The binder covered a surface of the YahF/FdrA-like protein from Enterobacteriaceae formed by two helices and a neighbouring strand, where hydrophobic side chains lay among small polar ones. All structures and binding outcomes described here were computed, not measured.

Target sequence: MSIRIVVKKNTYFDSVSLMSISTRANKLDGVEQAFVAMATEMNKGVLKNLGLLTPELEEAKSGDLMIVIKGASEAANDQTLVAIEDLFTHKEQGGSMKRAMPRLPVRRSMFLTATWR

Starting minibinder, 86 residues: MKKKDKKISKEIRKLLKRLLKALTKYLKDGSGHKKAKQLIAEIDKKAPNNKDVKSFVALGMSLLDSGSKKAIKALIKLVKKILDNN

Here is the predicted structure of the unmutated complex.
């Protein structure tokens, strides 16, 4: 069992999109549990209660997106992240173009989460 | 002179209370999962501009989909906190 945590800085998605992505992520093969939510203090409190709040998540700001995956293996979590990124791209086809968010962090986030700390 | 967010409306407060009842029933006997999901979606539809509600509904759906007793208890605590902070 492996846990993957990704924080996407300054990444906002509306609640309908996040609910849809959360439900679909939890149905993916190799996923025991997936949480996809904005990093509000309220939501971080819930993750702390579940024992899933890490220093990276504690430092996330309310405008950041949290992705937490409990999966069968690191390889399964990599595949789940790719699937989640695809769901984001499909759901909000204009978001990466219209947001002030740098498009590079999406690619860097996938790279960085493989080798953190 | 602006509070950080509008307090939740009476309608949303009522829906949150109904969600608490549905979640409690789910913990007790495993029934009501579909009603709880419908209530979360309805809350989202009727309160699109409240920051706490918007962030709540996505995590709430994740917790409900996991279905574990621990996750549902965490969701109940979250809903109670929203009601107390209104």
């Amino acid at each position: 069992m492996s846990i993957r945590i990704v924080v996407k800085k300054n990444t906002y998605f509306d609640s309908v999109s996040l609910m849809s992505i959360s439900t679909r992520a939890n149905k993916l093969d190799g996923v025991e549990q997936a949480f996809v939510a904005m990093a509000t203090e309220m939501n971080k409190g819930v993750l702390k209660n579940l024992g899933l709040l890490t220093p990276e998540l504690e430092e996330a700001k309310s405008g950041d997106l949290m992705i937490v995956i409990k999966g069968a293996s690191e390889a399964a979590n990599d595949q789940t992240l790719v699937a989640i990124e695809d769901l984001f791209t499909h759901k909000e086809q204009g978001g990466s173009m219209k947001r002030a968010m740098p498009r590079l962090p999406v690619r860097r986030s996938m790279f960085l989460t493989a080798t953190w700390r | 002179m602006k509070k950080k967010d509008k307090k939740i409306s009476k309608e949303i407060r009522k829906l949150l209370k109904r969600l608490l009842k549905a979640l409690t029933k789910y913990l007790k006997d495993g029934s009501g999962h579909k009603k709880a999901k419908q209530l979360i979606a309805e809350i989202d539809k009727k309160a699109p501009n409240n920051k706490d509600v918007k962030s709540f509904v996505a995590l709430g759906m994740s917790l409900l989909d996991s279905g574990s007793k621990k996750a549902i208890k965490a969701l109940i605590k979250l809903v109670k906190k929203i009601l107390d902070n209104n």

The target's helices presented S15, L18, M19, S22 and T23 on one and M42, N43, V46 and L50 on the other, while the strand supplied Q33, F35 and A37. Binder helix 3 made most of the contacts, supported by helices 2 and 4. Every substitution was in the binder, and each mutant was built on and compared with the baseline, the best design up to that point.

## Mutant 1: D44Y, A58I

In helix 2, D44 hydrogen-bonded to target S15 and lay against M19; in helix 3, A58 touched target L18. Together the substitutions were predicted to diminish binding greatly, and they were discarded. No reliable complex was obtained. Either larger side chain may have crowded the target helix.

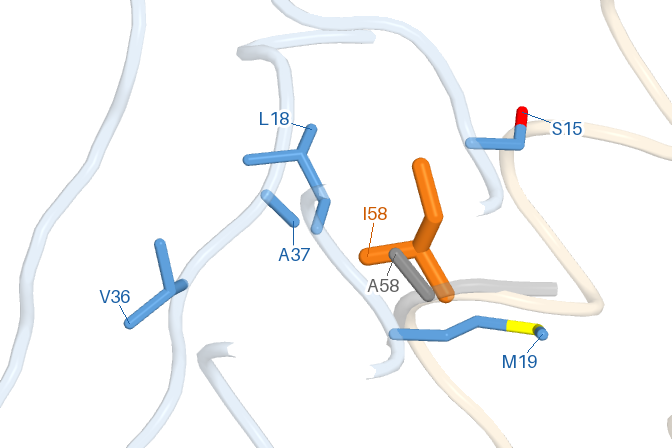
A58I near target S15, L18, M19 and A37, with the old side chain gray, the new one orange and target residues blue. In every panel, a dashed line is a polar contact in that particular model; the text goes by what most predictions agree on, which may be fewer bonds.

## Mutant 2: L59Q, I82M

L59 in helix 3 sat among target F35, A37, N43 and V46, and I82 in helix 4 touched target M42. Computed binding went down sharply, leaving the baseline unchanged. The binder could not be placed with confidence. Burying a polar amide at 59 was a plausible cause, although I82M was not tested separately.

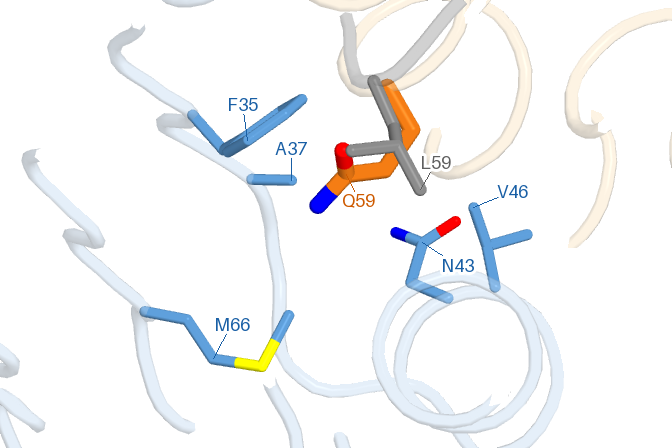
L59Q laid onto the earlier design's pose, with target F35, A37, N43 and V46.

## Mutant 3: K70E

K70 in helix 4 rested against target L50. Reversing its charge left computed binding about the same, and the substitution was not kept. E70 only grazed L50, suggesting that neither this contact nor the positive charge mattered much.

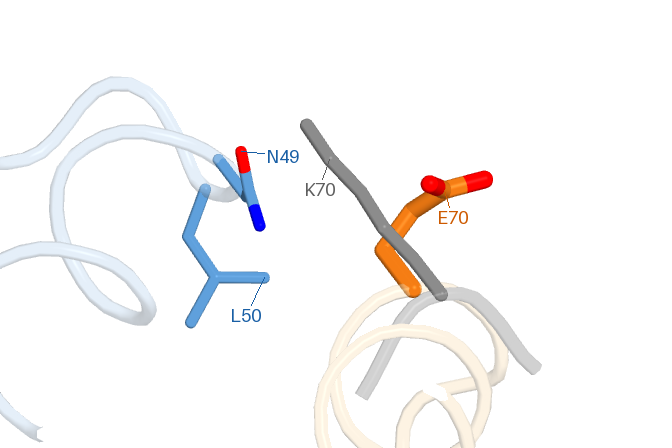
K70E beside target N49 and L50.

## Mutant 4: S62N

S62 in helix 3 hydrogen-bonded to target S22 and lay against F35. This single substitution was predicted to diminish binding severely and was rejected. No dependable pose emerged. Asparagine can also form hydrogen bonds, so its extra size or different geometry was the likely problem.

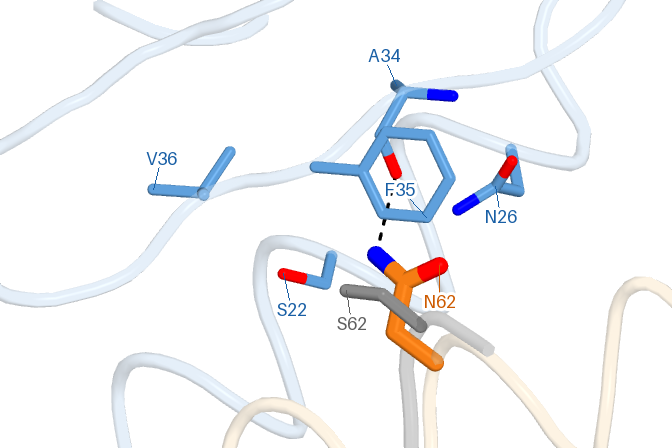
S62N with target S22, N26, A34 and F35.

## Mutant 5: A58V, L59I, S62F, L78F

On the target, A58 met L18, L59 met the patch around F35 and V46, S62 bonded to S22, and L78 of helix 4 covered M42 and V46. Computed binding went down steeply, and the baseline stood. There was no trustworthy complex to inspect. Replacing the small hydroxyl group at 62 with a ring was a likely contributor, but its effect was not isolated.

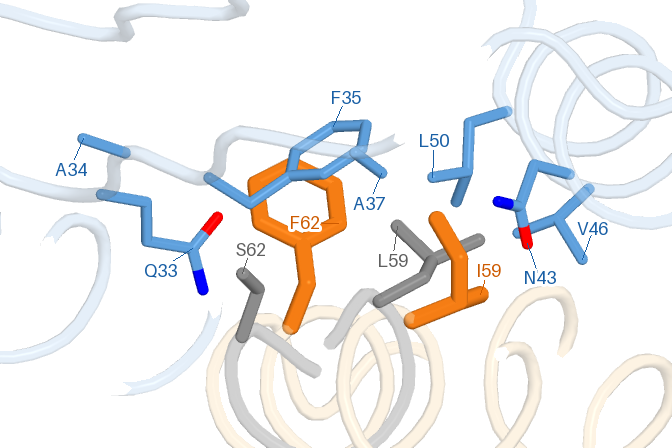
S62F and L59I with target A34, F35, A37, N43 and V46.

## Mutant 6: L63D, S66M

L63 in helix 3 contacted target F35 and V46, while S66 in the following loop touched target Q33. The pair was predicted to diminish binding greatly and was dropped. The binding mode was uncertain. A carboxylate against hydrophobic side chains was probably costly, though S66M may have contributed.

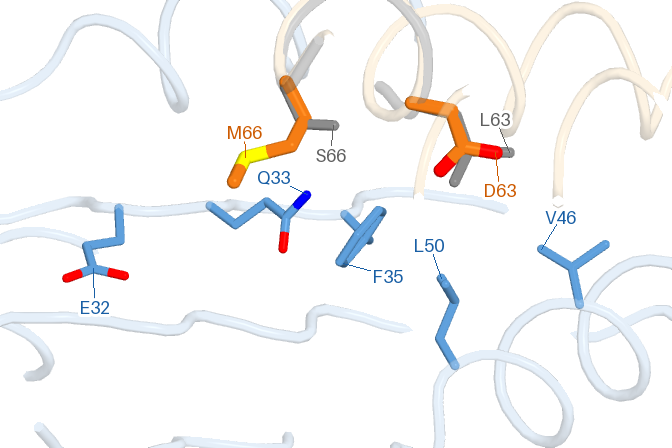
L63D and S66M laid onto the earlier design's pose, with target E32, Q33, F35 and V46.

## Mutant 7: K54P, S62N, K69P, A71S

In helix 3, K54 brushed target S15 and S62 bonded to target S22. In helix 4, K69 had no stable contact and A71 grazed target Q33 and L50. Computed binding went far down, so none was retained. No reliable pose was found. S62N had been damaging alone, and the prolines may also have disturbed their helices.

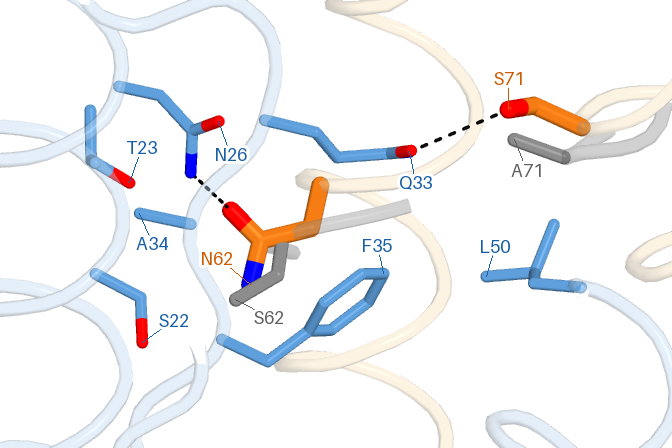
S62N and A71S with target S22, Q33, F35 and L50.

## Mutant 8: V57Q

V57 in helix 3 lay against target S15 and M19. With glutamine there, predicted binding hardly moved, and the baseline kept valine. Q57 retained the M19 contact but not that with S15; its methylene groups perhaps stood in for valine's nonpolar surface.

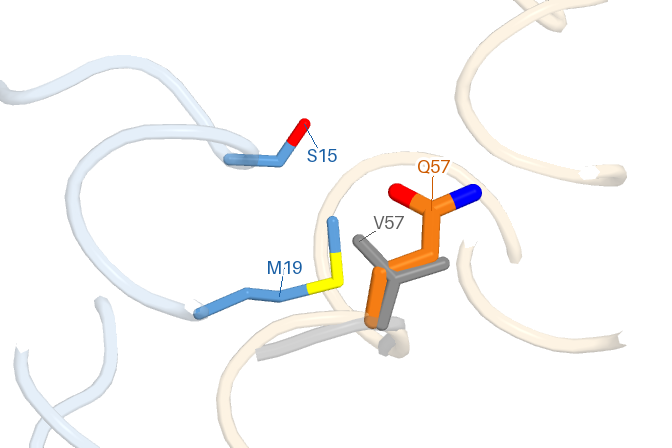
V57Q beside target S15 and M19.

## Mutant 9: A41Y

A41 in helix 2 made no lasting contact with the target. Tyrosine was predicted to boost binding, and this mutant became the baseline. Y41 reached target M19, and binder A58 gained a contact with target A37. The ring probably covered part of the methionine that alanine was too short to reach.

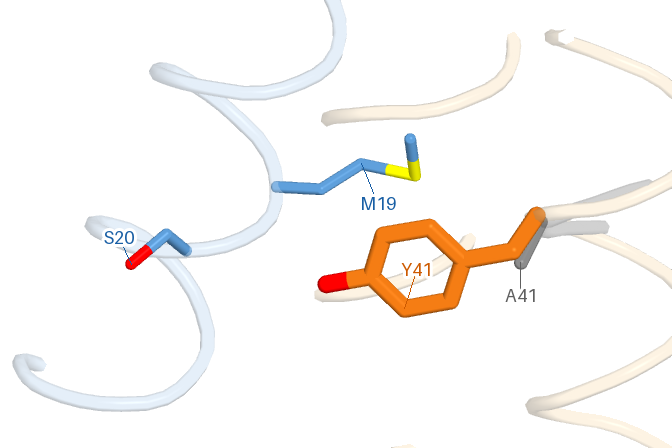
A41Y with target M19 and S20.

## Mutant 10: D44N

D44 still hydrogen-bonded to target S15 and touched M19. Computed binding was essentially unchanged by the substitution, which was not adopted. N44 preserved both interactions, suggesting that shape and hydrogen bonding mattered more here than negative charge.

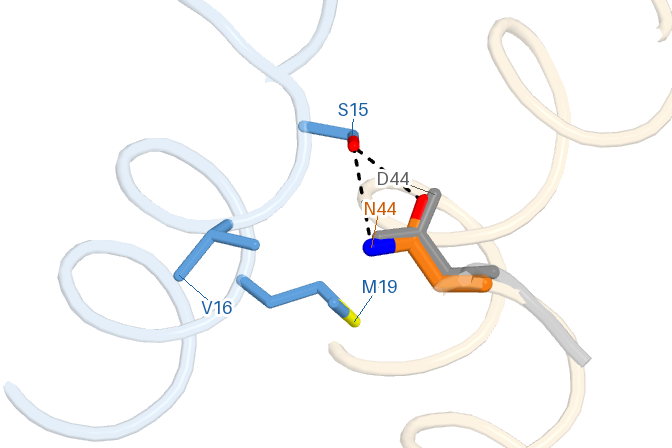
D44N with target S15, V16 and M19.

## Mutant 11: K54I, S62D

K54 only skimmed target S15, whereas S62 bonded to target S22 and the A34 backbone and lay against F35. Computed binding went down heavily, and both substitutions were discarded. The complex could not be modelled confidently. Aspartate would bury a charge and could not donate a hydrogen bond as serine does, making it the likelier culprit.

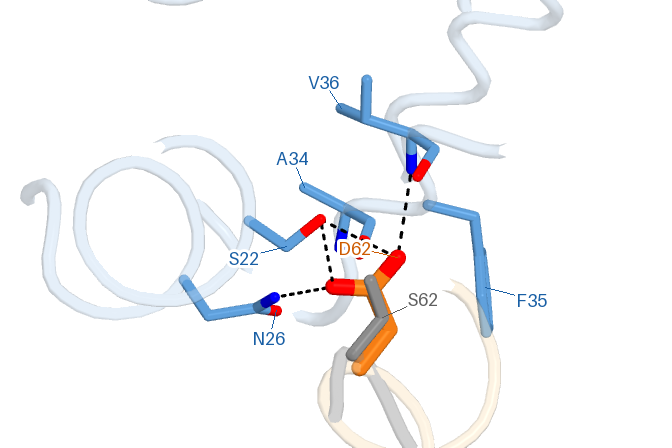
S62D with target S22, N26, A34 and F35.

## Mutant 12: D52E, S62V, L63Q, K77A

In helix 3, D52 touched target M42, S62 bonded to target S22 and A34, and L63 met target F35; K77 in helix 4 grazed target N49. The combination was predicted to diminish binding greatly and was set aside. No credible pose resulted. Losing the hydroxyl at 62 and adding polarity at 63 could each have been responsible.

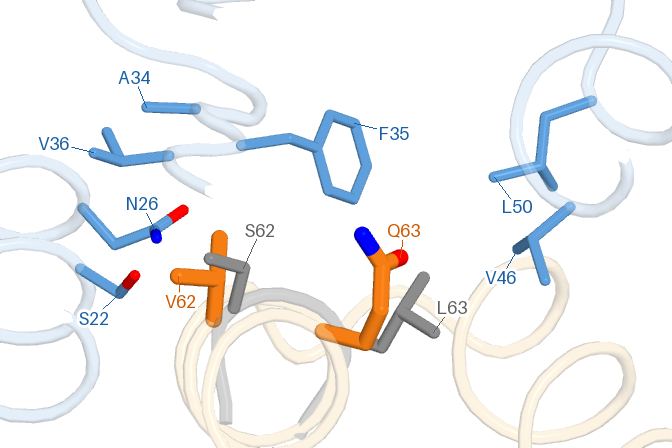
S62V and L63Q laid onto the earlier design's pose, with target S22, A34, F35 and V46.

## Mutant 13: D44K

The short D44 side chain bonded to target S15 while resting on M19. With lysine, computed binding went down sharply, so aspartate stayed. K44 lay against target V16 and M19 without the S15 bond. Binder S55 lost hydrogen bonds to target T40 and N43, and A58 lost target A37, although L63 gained target V46. The long, positive side chain apparently shifted the wider interface.

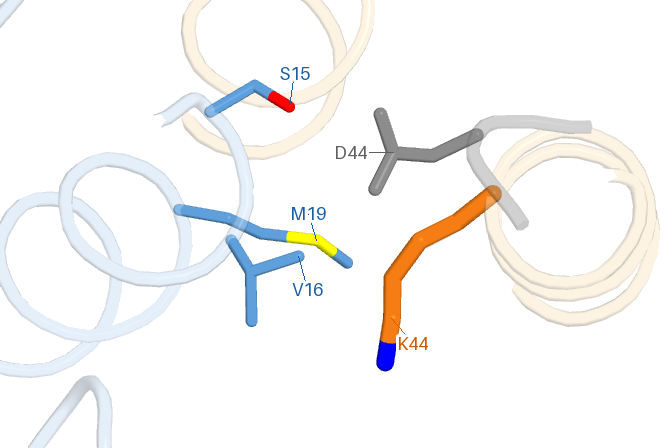
D44K with target S15, V16 and M19.

## Mutant 14: K45Y, L59I

K45 in helix 2 had no persistent target contact, and L59 touched target F35, N43 and V46. The pair was predicted to boost binding greatly and entered the baseline. I59 kept those contacts and added target L47, while Y45 remained unengaged. Binder D65 lost its contact with target N26, and A74 loosened from target L50. Isoleucine may have fitted the hydrophobic patch better, but an indirect effect of K45Y could not be excluded.

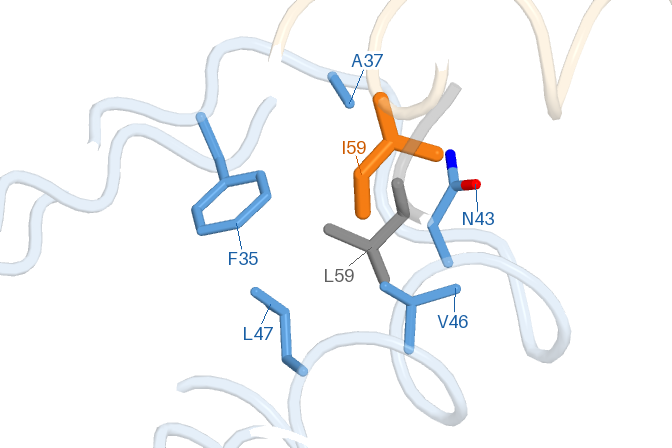
L59I with target F35, A37, N43, V46 and L47.

## Mutant 15: K7R, K37E, V57T, V79A

V57 rested on target M19, and K37 in helix 2 brushed target T23; K7 in a loop and V79 in helix 4 had no stable target contact. Computed binding went down by a wide margin, and the baseline held. T57 only grazed target S15 and M19, E37 stayed marginal, and R7 and A79 remained unengaged. Binder I59 traded target F35 and L47 for A37, and S55 lost its backbone bond to target N43, despite new contacts at A58 and L63. Poorer coverage of M19 or altered internal packing at 79 might explain the rearrangement.

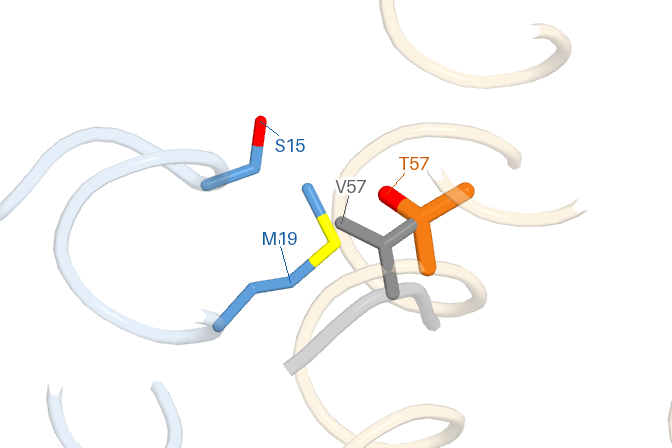
V57T beside target S15 and M19.

## Mutant 16: E11R, Q38D

Neither E11 in helix 1 nor Q38 in helix 2 consistently touched the target. Predicted binding stayed about level, and the baseline was unchanged. The new side chains were likewise out of contact, which probably explained their tolerance.

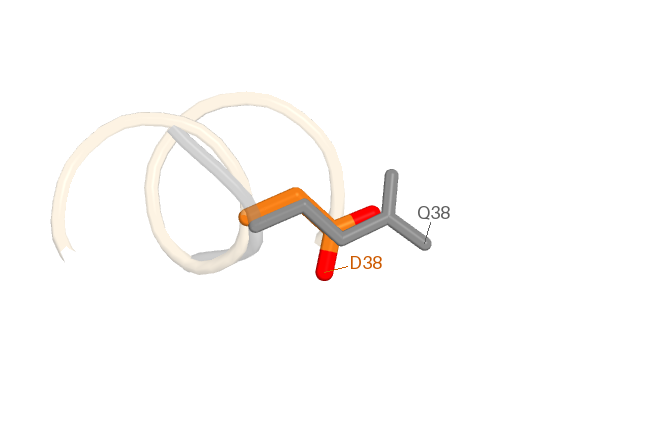
Q38D, with no target residue close enough to be drawn.

## Mutant 17: E11R, Q38D, D52Q, A74P

E11 and Q38 lay outside the interface, D52 touched target M42, and A74 in helix 4 grazed target L50. Computed binding went up, and all four substitutions were carried forward. Q52 kept the M42 contact, P74 settled against L50, and R11 and D38 remained unengaged. Binder K37 gained a hydrogen bond to target T23, and S66 and G67 bonded to the backbone of target E32. The S55 bond to target N43 was lost, as were the contacts of I59 with target L47 and K70 with target L50.

Because E11R and Q38D had been neutral as a pair, the gain probably involved D52Q, A74P or both. An uncharged residue may have suited M42 better, and proline may have repositioned the nearby loop.

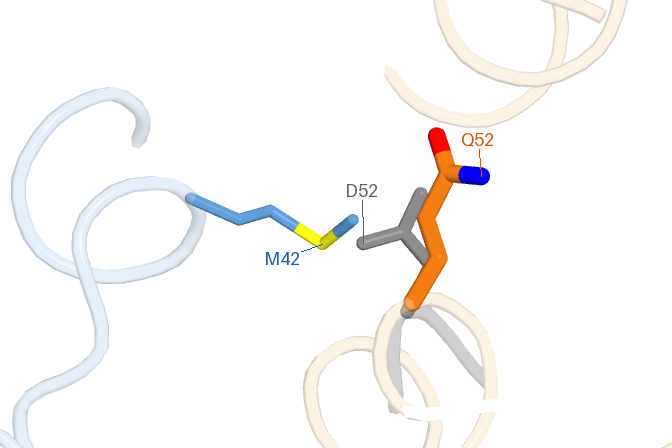
D52Q beside target M42.

## Overall best design

Mutant 17 was the best design, with computed binding far above that of the start. It carried E11R, Q38D, A41Y, K45Y, D52Q, L59I and A74P, and its interface was predicted with confidence.

Final sequence: MKKKDKKISKRIRKLLKRLLKALTKYLKDGSGHKKAKDLIYEIDYKAPNNKQVKSFVAIGMSLLDSGSKKAIKPLIKLVKKILDNN

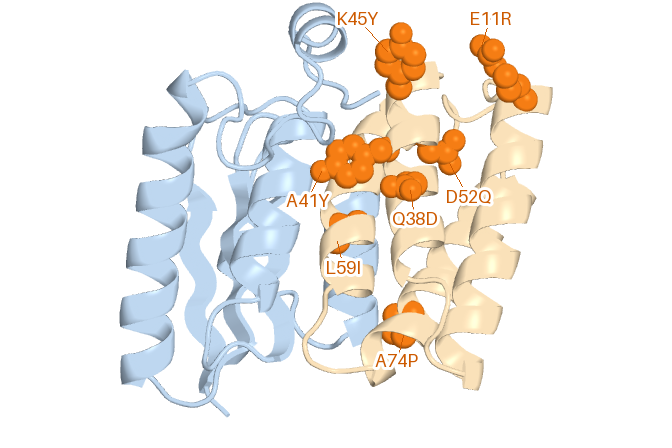
The whole final complex, with the target pale blue, the binder pale orange and side chains that differ from the start as orange spheres.

## What the predictions favored

The predictions favored a binder anchored by helix 3, with serine at 62 bonding to target S22 and the A34 backbone. Every mutant that replaced it fared much worse, although only asparagine was tested alone. Hydrophobic residues at binder 59 and 63 covered target F35, with isoleucine at 59 in the best design, while P74, L78 and I82 covered target L50, V46 and M42.

Around target M19, the predictions favored tyrosine at binder 41, a side chain at 57 that maintained packing (valine or glutamine), and a short hydrogen-bonding partner for target S15 at 44 (aspartate or asparagine). Charge changes at binder 11, 38 and 70 were tolerated. The predictions argued against lysine at 44 and, less directly because other substitutions came with them, against bulk at 44 or 58 and polar or charged side chains at 59 and 63.